Interviewer: The target is a Verruc_Plancto-restricted protein from Verrucomicrobiales, possibly just one domain of it: MQPVHFDQALRNIYNRDQRFRPEAFEFLKQALDYTVTDHEKNNAISGQHVTASQLLSGFRDLALKEFGPMAATLFEEWGITSCEDIGDMVFMLIDEGMFGKQDSDSRDDFQNIYDFQEVFVEPFLPKSAKIAR

The starting binder is a nanobody: QVQLVETGGGLVQAGGSLRLSCAASGSIYRIYAMGWFRQAPGKEREFVATINVEDDILYYADSVKGRFTISRDNGKNMVYLQMHSLKPEDTAIYYCAALARLREPDSAPGIYWGQGTQVTVSS

Predicted complex (target, then binder):
């Protein structure tokens, strides 16, 4: 496996759109690998295409594990503030040939999956800042 | 280019207290957050407490709320963890962490770690 291909894709993306730091794409790739590995363990099936919902859940789980409450600030500095941003990054990588695409894949699949504030900020706030549903 | 140095670990009896300190030094442009994670033998590293530098919002893991207090010294890039009512379950290596940007051109924020200080709570 050749990391040079991925680095070239990041340079191409950066030349067109600097909204996201290269580190954000590197973490997204790590999150995909994490999600694929977790999916294989739980389903005993290798090489399956993961859905947007699965990738977003893997992204969340890996971020909380690695960064805890620092994740929100880190992602904001990298340019990521929503699941829709992650979707944009995924399709940028698809356009560069780094991620596979099925005909059923859509940017809309990344809408309304979870809210970044609810996932990365609110669980860690002092009790007085939380509102019970 | 960033160094985090923890102090204050040691052996303490259950119910006792310890205060951990961490100093960040090096070629730092900005620190966004500092805090503490811990790792017990055979377990994954887990979040303990962090403080955001810009708004001083404090975050605690549920397992330490009410027993641990995080604070920092704004002028010195130092963070402290005051631990009270210690339990054997708190036994771990405690790592200081900082979310920081270095003084390099075109750098991005990253998380930097200290070498850790052992805390052992005996029954």
């Amino acid at each position: 496996m050749q990391p040079v291909h991925f680095d070239q894709a990041l340079r191409n993306i950066y030349n067109r759109d600097q909204r996201f730091r290269p580190e954000a794409f590197e973490f997204l790739k790590q999150a995909l690998d994490y999600t694929v590995t977790d999916h294989e363990k739980n389903n005993a099936i290798s090489g399956q295409h993961v859905t947007a919902s699965q990738l977003l859940s893997g992204f969340r789980d890996l971020a909380l594990k690695e960064f805890g409450p620092m994740a929100a600030t880190l992602f904001e500095e990298w340019g990521i503030t929503s699941c829709e941003d992650i979707g944009d990054m995924v399709f940028m990588l698809i356009d560069e040939g780094m991620f596979g695409k099925q005909d059923s894949d859509s940017r809309d699949d990344f809408q309304n999956i979870y809210d970044f504030q609810e996932v990365f900020v609110e669980p860690f706030l002092p009790k007085s800042a939380k509102i019970a549903r | 280019q960033v160094q985090l140095v923890e102090t204050g670990g040691g052996l303490v009896q259950a119910g006792g207290s310890l205060r951990l300190s961490c100093a960040a030094s090096g070629s730092i442009y900005r620190i966004y957050a500092m805090g503490w994670f811990r790792q017990a033998p055979g377990k994954e590293r887990e979040f303990v407490a962090t403080i955001n530098v810009e708004d001083d919002i404090l975050y605690y893991a549920d397992s330490v709320k009410g027993r641990f207090t995080i604070s920092r010294d704004n002028g010195k890039n130092m963070v402290y963890l005051q631990m009270h009512s210690l339990k054997p379950e708190d036994t771990a290596i405690y790592y200081c962490a900082a979310l920081a940007r270095l003084r390099e051109p075109d750098s991005a924020p990253g998380i930097y770690w200290g070498q850790g200080t052992q805390v052992t709570v005996s029954s």

How does it sit?

Designer: All structures and outcomes here are computed, and none has been tested experimentally. Numbering runs sequentially along each chain, with no antibody scheme. The nanobody covers a largely helical patch, with its A33, F37, T50, L99 and I111 against the target's F67, M70, T73 and L74. Its framework residues E44 and R45 form salt bridges with the target's K65 and E66, while CDR3 reaches the target's R21, E23, E77 and W78.

Interviewer: In CDR2, Y59 rests on the target's P69, F124 and L125. Would Y to W at position 59 change predicted binding?

Designer: Yes, it weakens. Tryptophan keeps P69 and F124 but loses L125. Elsewhere, the binder's E44 gains packing on the target's K65, while its Y32 leaves T73. The larger ring may fit this surface less neatly.

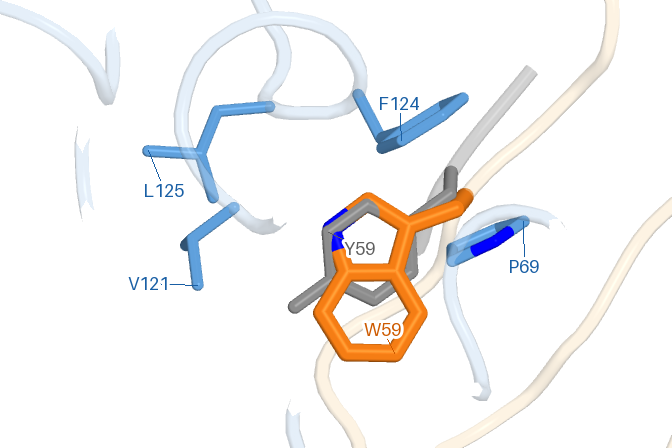
Y to W at position 59 near the target's P69, F124 and L125, with the old side chain gray, the new one orange and target residues blue. Dashes in these pictures mark polar contacts in a single prediction; the text goes by what most predictions agree on, which may be fewer bonds.

Interviewer: L99 in CDR3 lies against the target's T73 and L74. If we introduce L to P at position 99, does predicted binding go down?

Designer: Yes, it drops sharply, and the candidate has no reliable placement on the target. Proline lacks leucine's reach and restricts the backbone, and either could upset the fit.

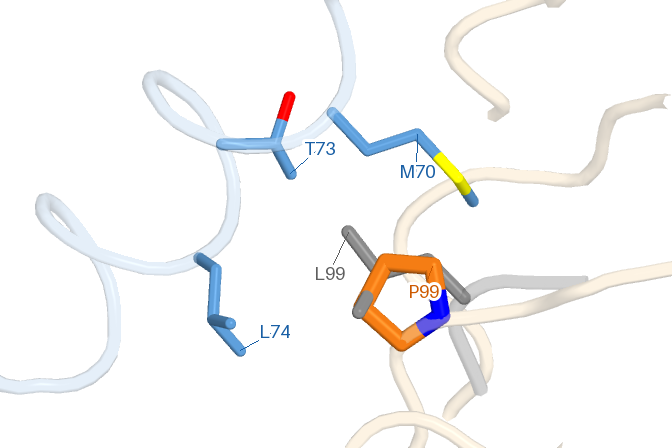
L to P at position 99, with the target's M70, T73 and L74.

Interviewer: N52 in CDR2 only grazes the target's T73. Does N to K at position 52 improve predicted recognition?

Designer: No, it is essentially unaffected. Lysine also just brushes T73, so its charge apparently finds no partner. The starting sequence remains the working design.

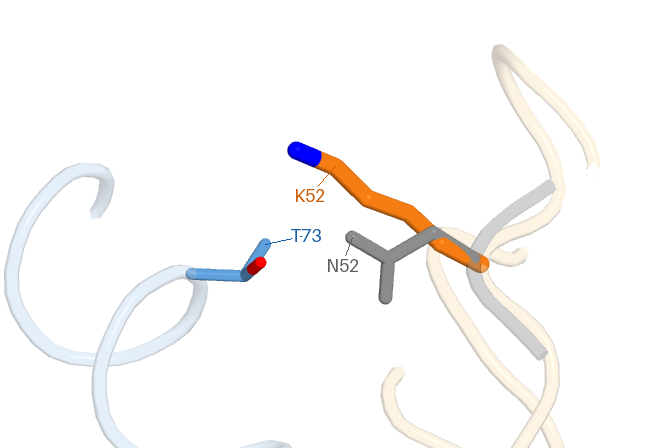
N to K at position 52, with the target's T73.

Interviewer: A108 in CDR3 nestles against the target's R21 and E23. True or false: A to Q at position 108 is predicted to favor binding.

Designer: False; it strongly disfavors it, and no dependable bound arrangement emerges. Glutamine could in principle hydrogen-bond with those charged neighbors, but there may be too little room.

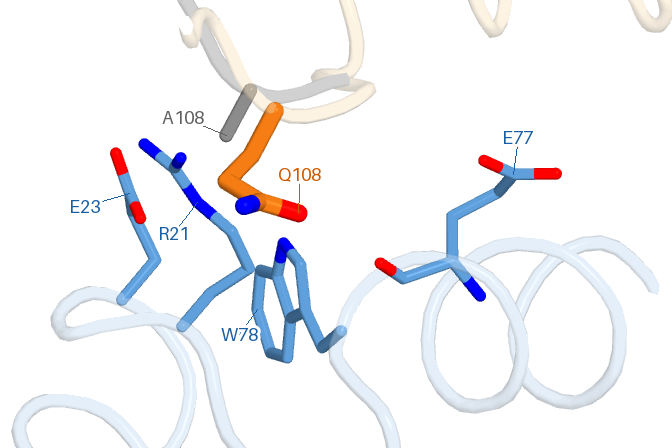
A to Q at position 108, overlaid on the earlier design's pose, with the target's R21, E23, E77 and W78.

Interviewer: Y32 in CDR1 leans on the target's T73 and E77. Is Y to N at position 32 a predicted improvement?

Designer: No, it's a step backward. Asparagine scarcely reaches either residue, and the binder's P109 loses its backbone hydrogen bond to the target's W78. Tyrosine's broad ring probably supplies packing that a short amide cannot.

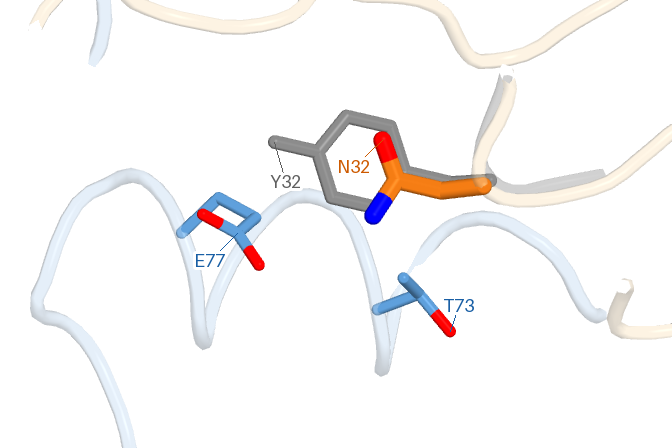
Y to N at position 32, with the target's T73 and E77.

Interviewer: Would L to F at position 99, replacing the leucine on the target's T73 and L74, alter modelled binding?

Designer: Yes, it becomes much weaker, with no trustworthy pose. Phenylalanine is hydrophobic too, so shape seems to matter: a rigid, flat ring may not fit where branched leucine does.

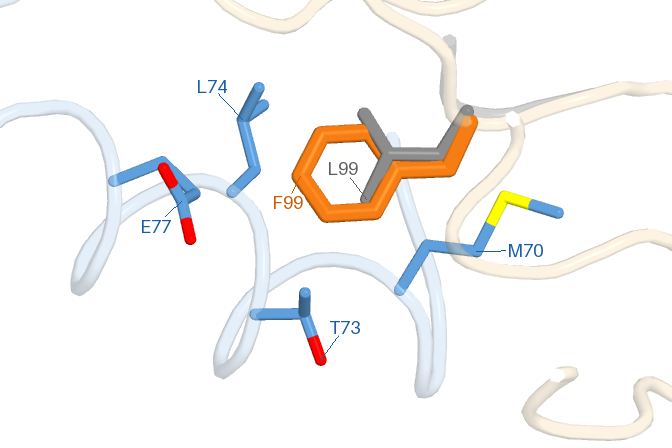
L to F at position 99, overlaid on the earlier design's pose, with the target's M70, T73, L74 and E77.

Interviewer: If we introduce Y to D at position 32, where tyrosine meets the target's T73 and E77, does expected binding fall?

Designer: Yes, steeply, and the binder's placement becomes uncertain. Aspartate gives up the ring and brings negative charge near E77. That repulsion could explain why it fares worse than the similarly sized asparagine.

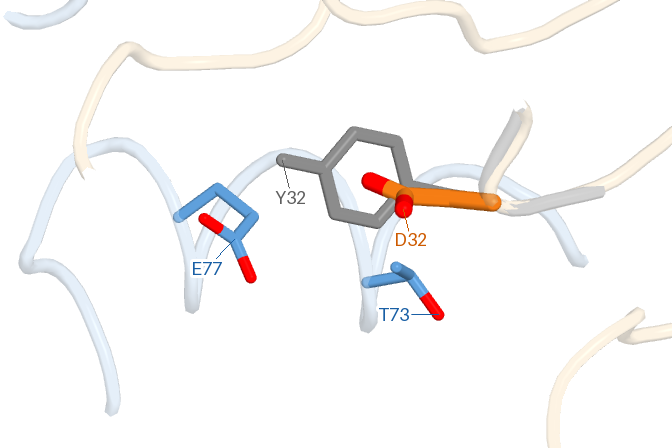
Y to D at position 32, overlaid on the earlier design's pose, with the target's T73 and E77.

Interviewer: Does L to T at position 99, again replacing the contact with the target's T73 and L74, improve computed recognition?

Designer: No, recognition worsens. Threonine keeps L74 but trades T73 for M70, which the binder's F37 now touches too. Being shorter and more polar, it probably replaces only part of leucine's packing.

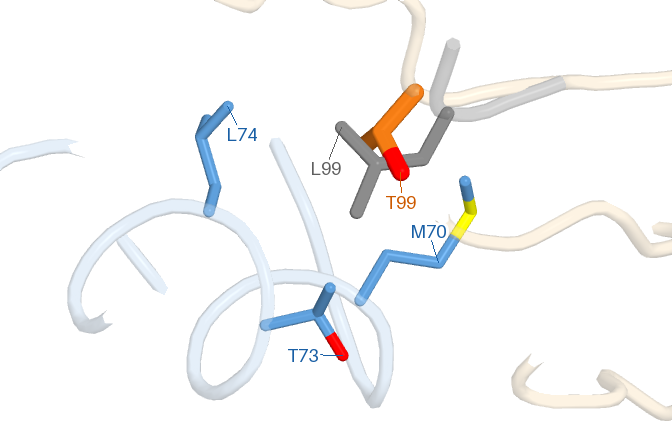
L to T at position 99, with the target's M70, T73 and L74.

Interviewer: G35 in CDR1 makes only glancing contact with the target's M70. True or false: G to L at position 35 favors binding in the model.

Designer: False; it is far less favorable, and no convincing complex is predicted. Glycine may leave space that M70 or neighboring binder side chains need, which leucine would crowd.

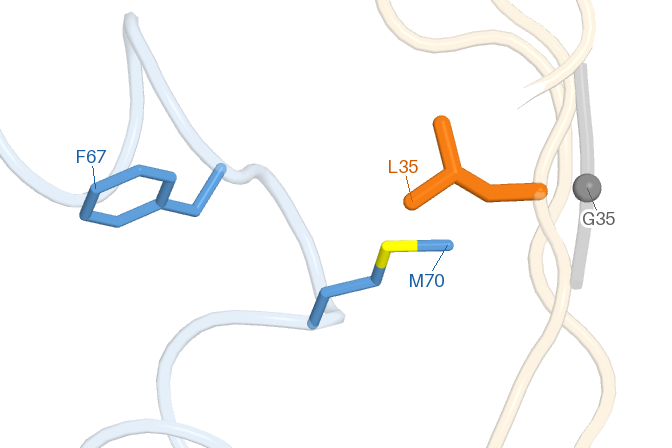
G to L at position 35, overlaid on the earlier design's pose, with the target's F67 and M70.

Interviewer: Is L to S at position 99, the residue against the target's T73 and L74, expected to improve on the working design?

Designer: No, it's a large step backward, without a credible pose. Serine lacks even threonine's methyl group, so it likely leaves this nonpolar spot underfilled. The working design keeps leucine.

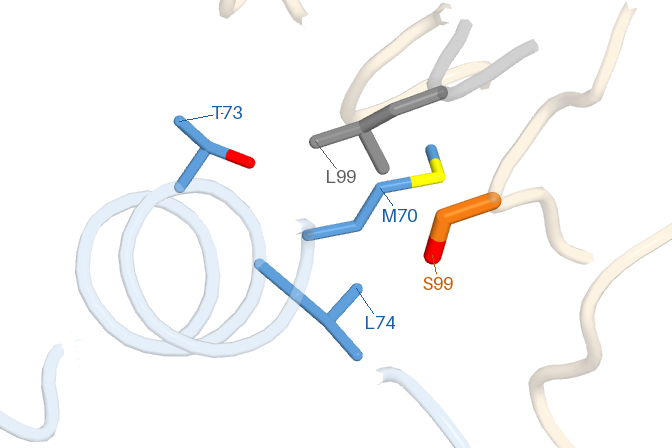
L to S at position 99, with the target's M70, T73 and L74.

Interviewer: G110 in CDR3 hardly touches the target's L74. Would G to H at position 110 make any difference to predicted binding?

Designer: Yes, it strengthens. Histidine packs against the target's E23. The binder's E44 also gains packing on K65, although its R101 loses a salt bridge to E77. The new ring plausibly helps by covering surface glycine cannot reach. This candidate becomes the working design.

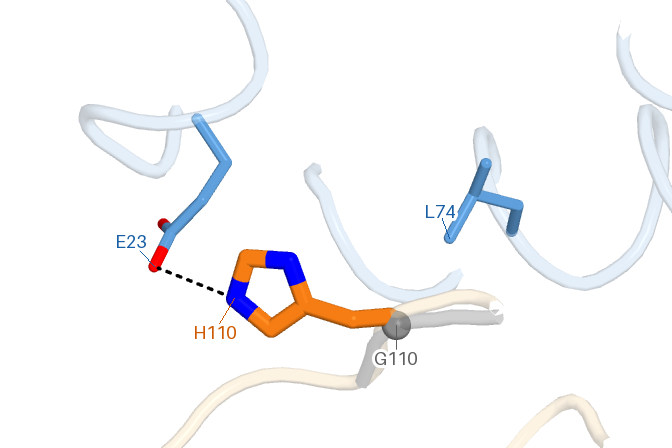
G to H at position 110, with the target's E23 and L74.

Interviewer: Next door, P109 rests on the target's E77 and makes a backbone hydrogen bond with W78. If we add P to A at position 109, does predicted binding go down?

Designer: No, it goes up. Alanine keeps both interactions, so the contacts don't explain the gain. Perhaps the loop settles more easily without proline's ring. The working design now carries both H110 and A109.

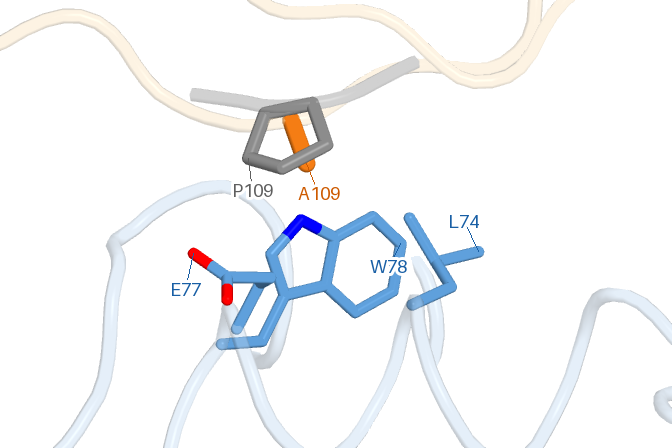
P to A at position 109, with the target's L74, E77 and W78.

Interviewer: In this design, Y32 packs against the target's T73 and E77 and also hydrogen-bonds to E77. Does Y to T at position 32 improve modelled recognition?

Designer: No, it worsens greatly. Threonine barely reaches either residue, and the binder's D106 loses a salt bridge to R21. Gains elsewhere, including the binder's Y59 on V121 and the return of its R101 bridge to E77, don't compensate. Having a hydroxyl seems insufficient without tyrosine's length and ring.

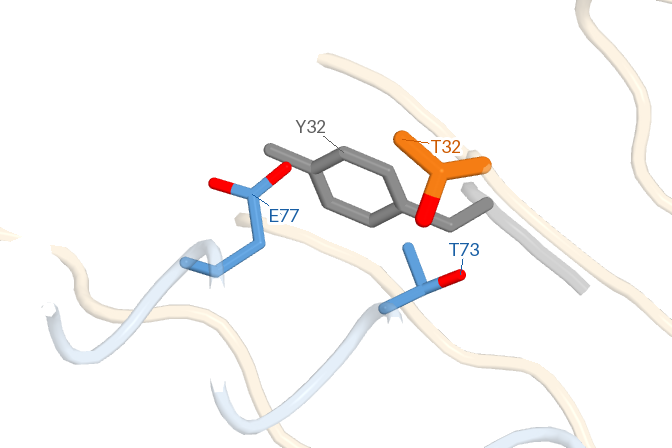
Y to T at position 32, with the target's T73 and E77.

Interviewer: A108 still sits against the target's R21 and E23. True or false: A to P at position 108 should favor predicted binding.

Designer: False; it disfavors it heavily. Proline holds E23 but loses R21, though the binder's R101 regains its bridge to E77. Together with the glutamine result, this suggests a tight spot that tolerates neither extra bulk nor a constrained backbone.

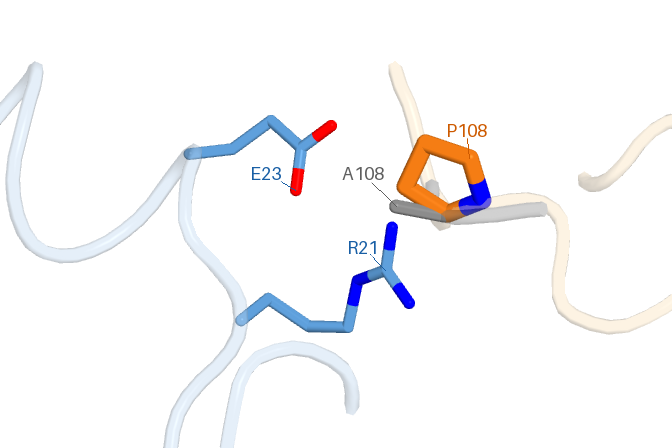
A to P at position 108, with the target's R21 and E23.

Interviewer: A33 in CDR1 touches the target's M70. Is A to I at position 33 an improvement in the predictions?

Designer: No, it's on par. Isoleucine keeps M70 and adds T73, while the binder's F37 picks up M70 and its T50 picks up P69. There seems to be room, but more contact brings no clear benefit, so alanine stays.

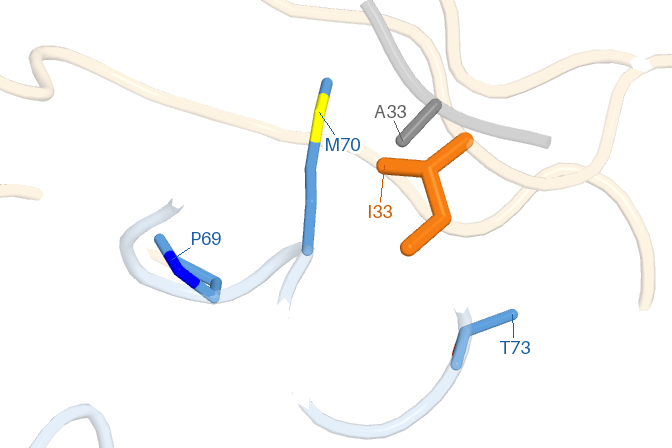
A to I at position 33, with the target's P69, M70 and T73.

Interviewer: S107 in CDR3 just skims the target's R21. Would S to R at position 107 shift expected binding?

Designer: Yes, it becomes far weaker. Arginine still makes little contact with R21, while the binder's A108 loses its packing on E23 and its E44 loses packing on K65. Placing a positive charge near R21 may push the loop out of position.

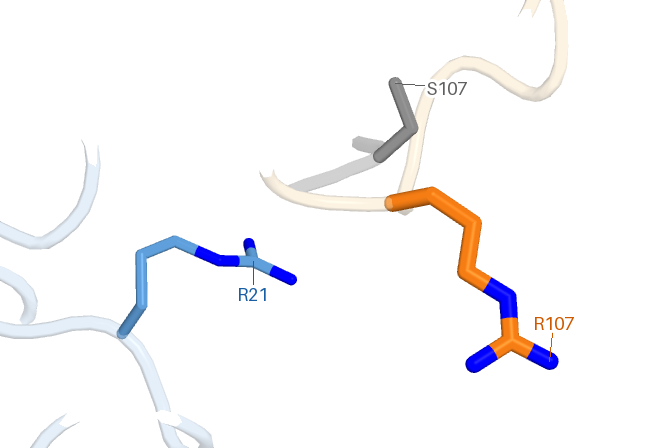
S to R at position 107, with the target's R21.

Interviewer: Which design comes out best overall?

Designer: The one with G to H at position 110 and P to A at position 109. It is predicted to bind far better than the start, with a confidently modelled interface: QVQLVETGGGLVQAGGSLRLSCAASGSIYRIYAMGWFRQAPGKEREFVATINVEDDILYYADSVKGRFTISRDNGKNMVYLQMHSLKPEDTAIYYCAALARLREPDSAAHIYWGQGTQVTVSS

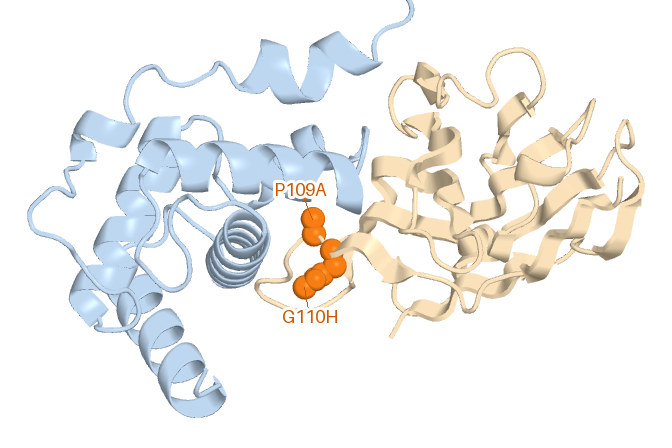
The whole final complex, with the target pale blue, the binder pale orange and the side chains that differ from the start as orange spheres.

Interviewer: What does this target want from a binder?

Designer: The predictions favor close nonpolar packing over the target's F67, M70 and L74, supplied by the binder's F37, L99 and I111. At position 99, leucine outperforms the smaller, aromatic and proline replacements tried. They also favor tyrosine at 32, reaching the target's T73 and E77, and tyrosine over tryptophan at 59, which joins F47 on the target's P69 and F124.

Around that core, the binder's E44, R45 and D106 pair with the target's K65, E66 and R21, though no swap tests those bridges directly. In CDR3, the preferred pattern is alanine at 108 and 109, followed by histidine at 110 against the target's E23. Positions 33 and 52 tolerate the swaps tried without gaining from them.

The predictions argue against bulk at 35 or 108, proline at 108, arginine at 107, and short polar or acidic side chains at 32.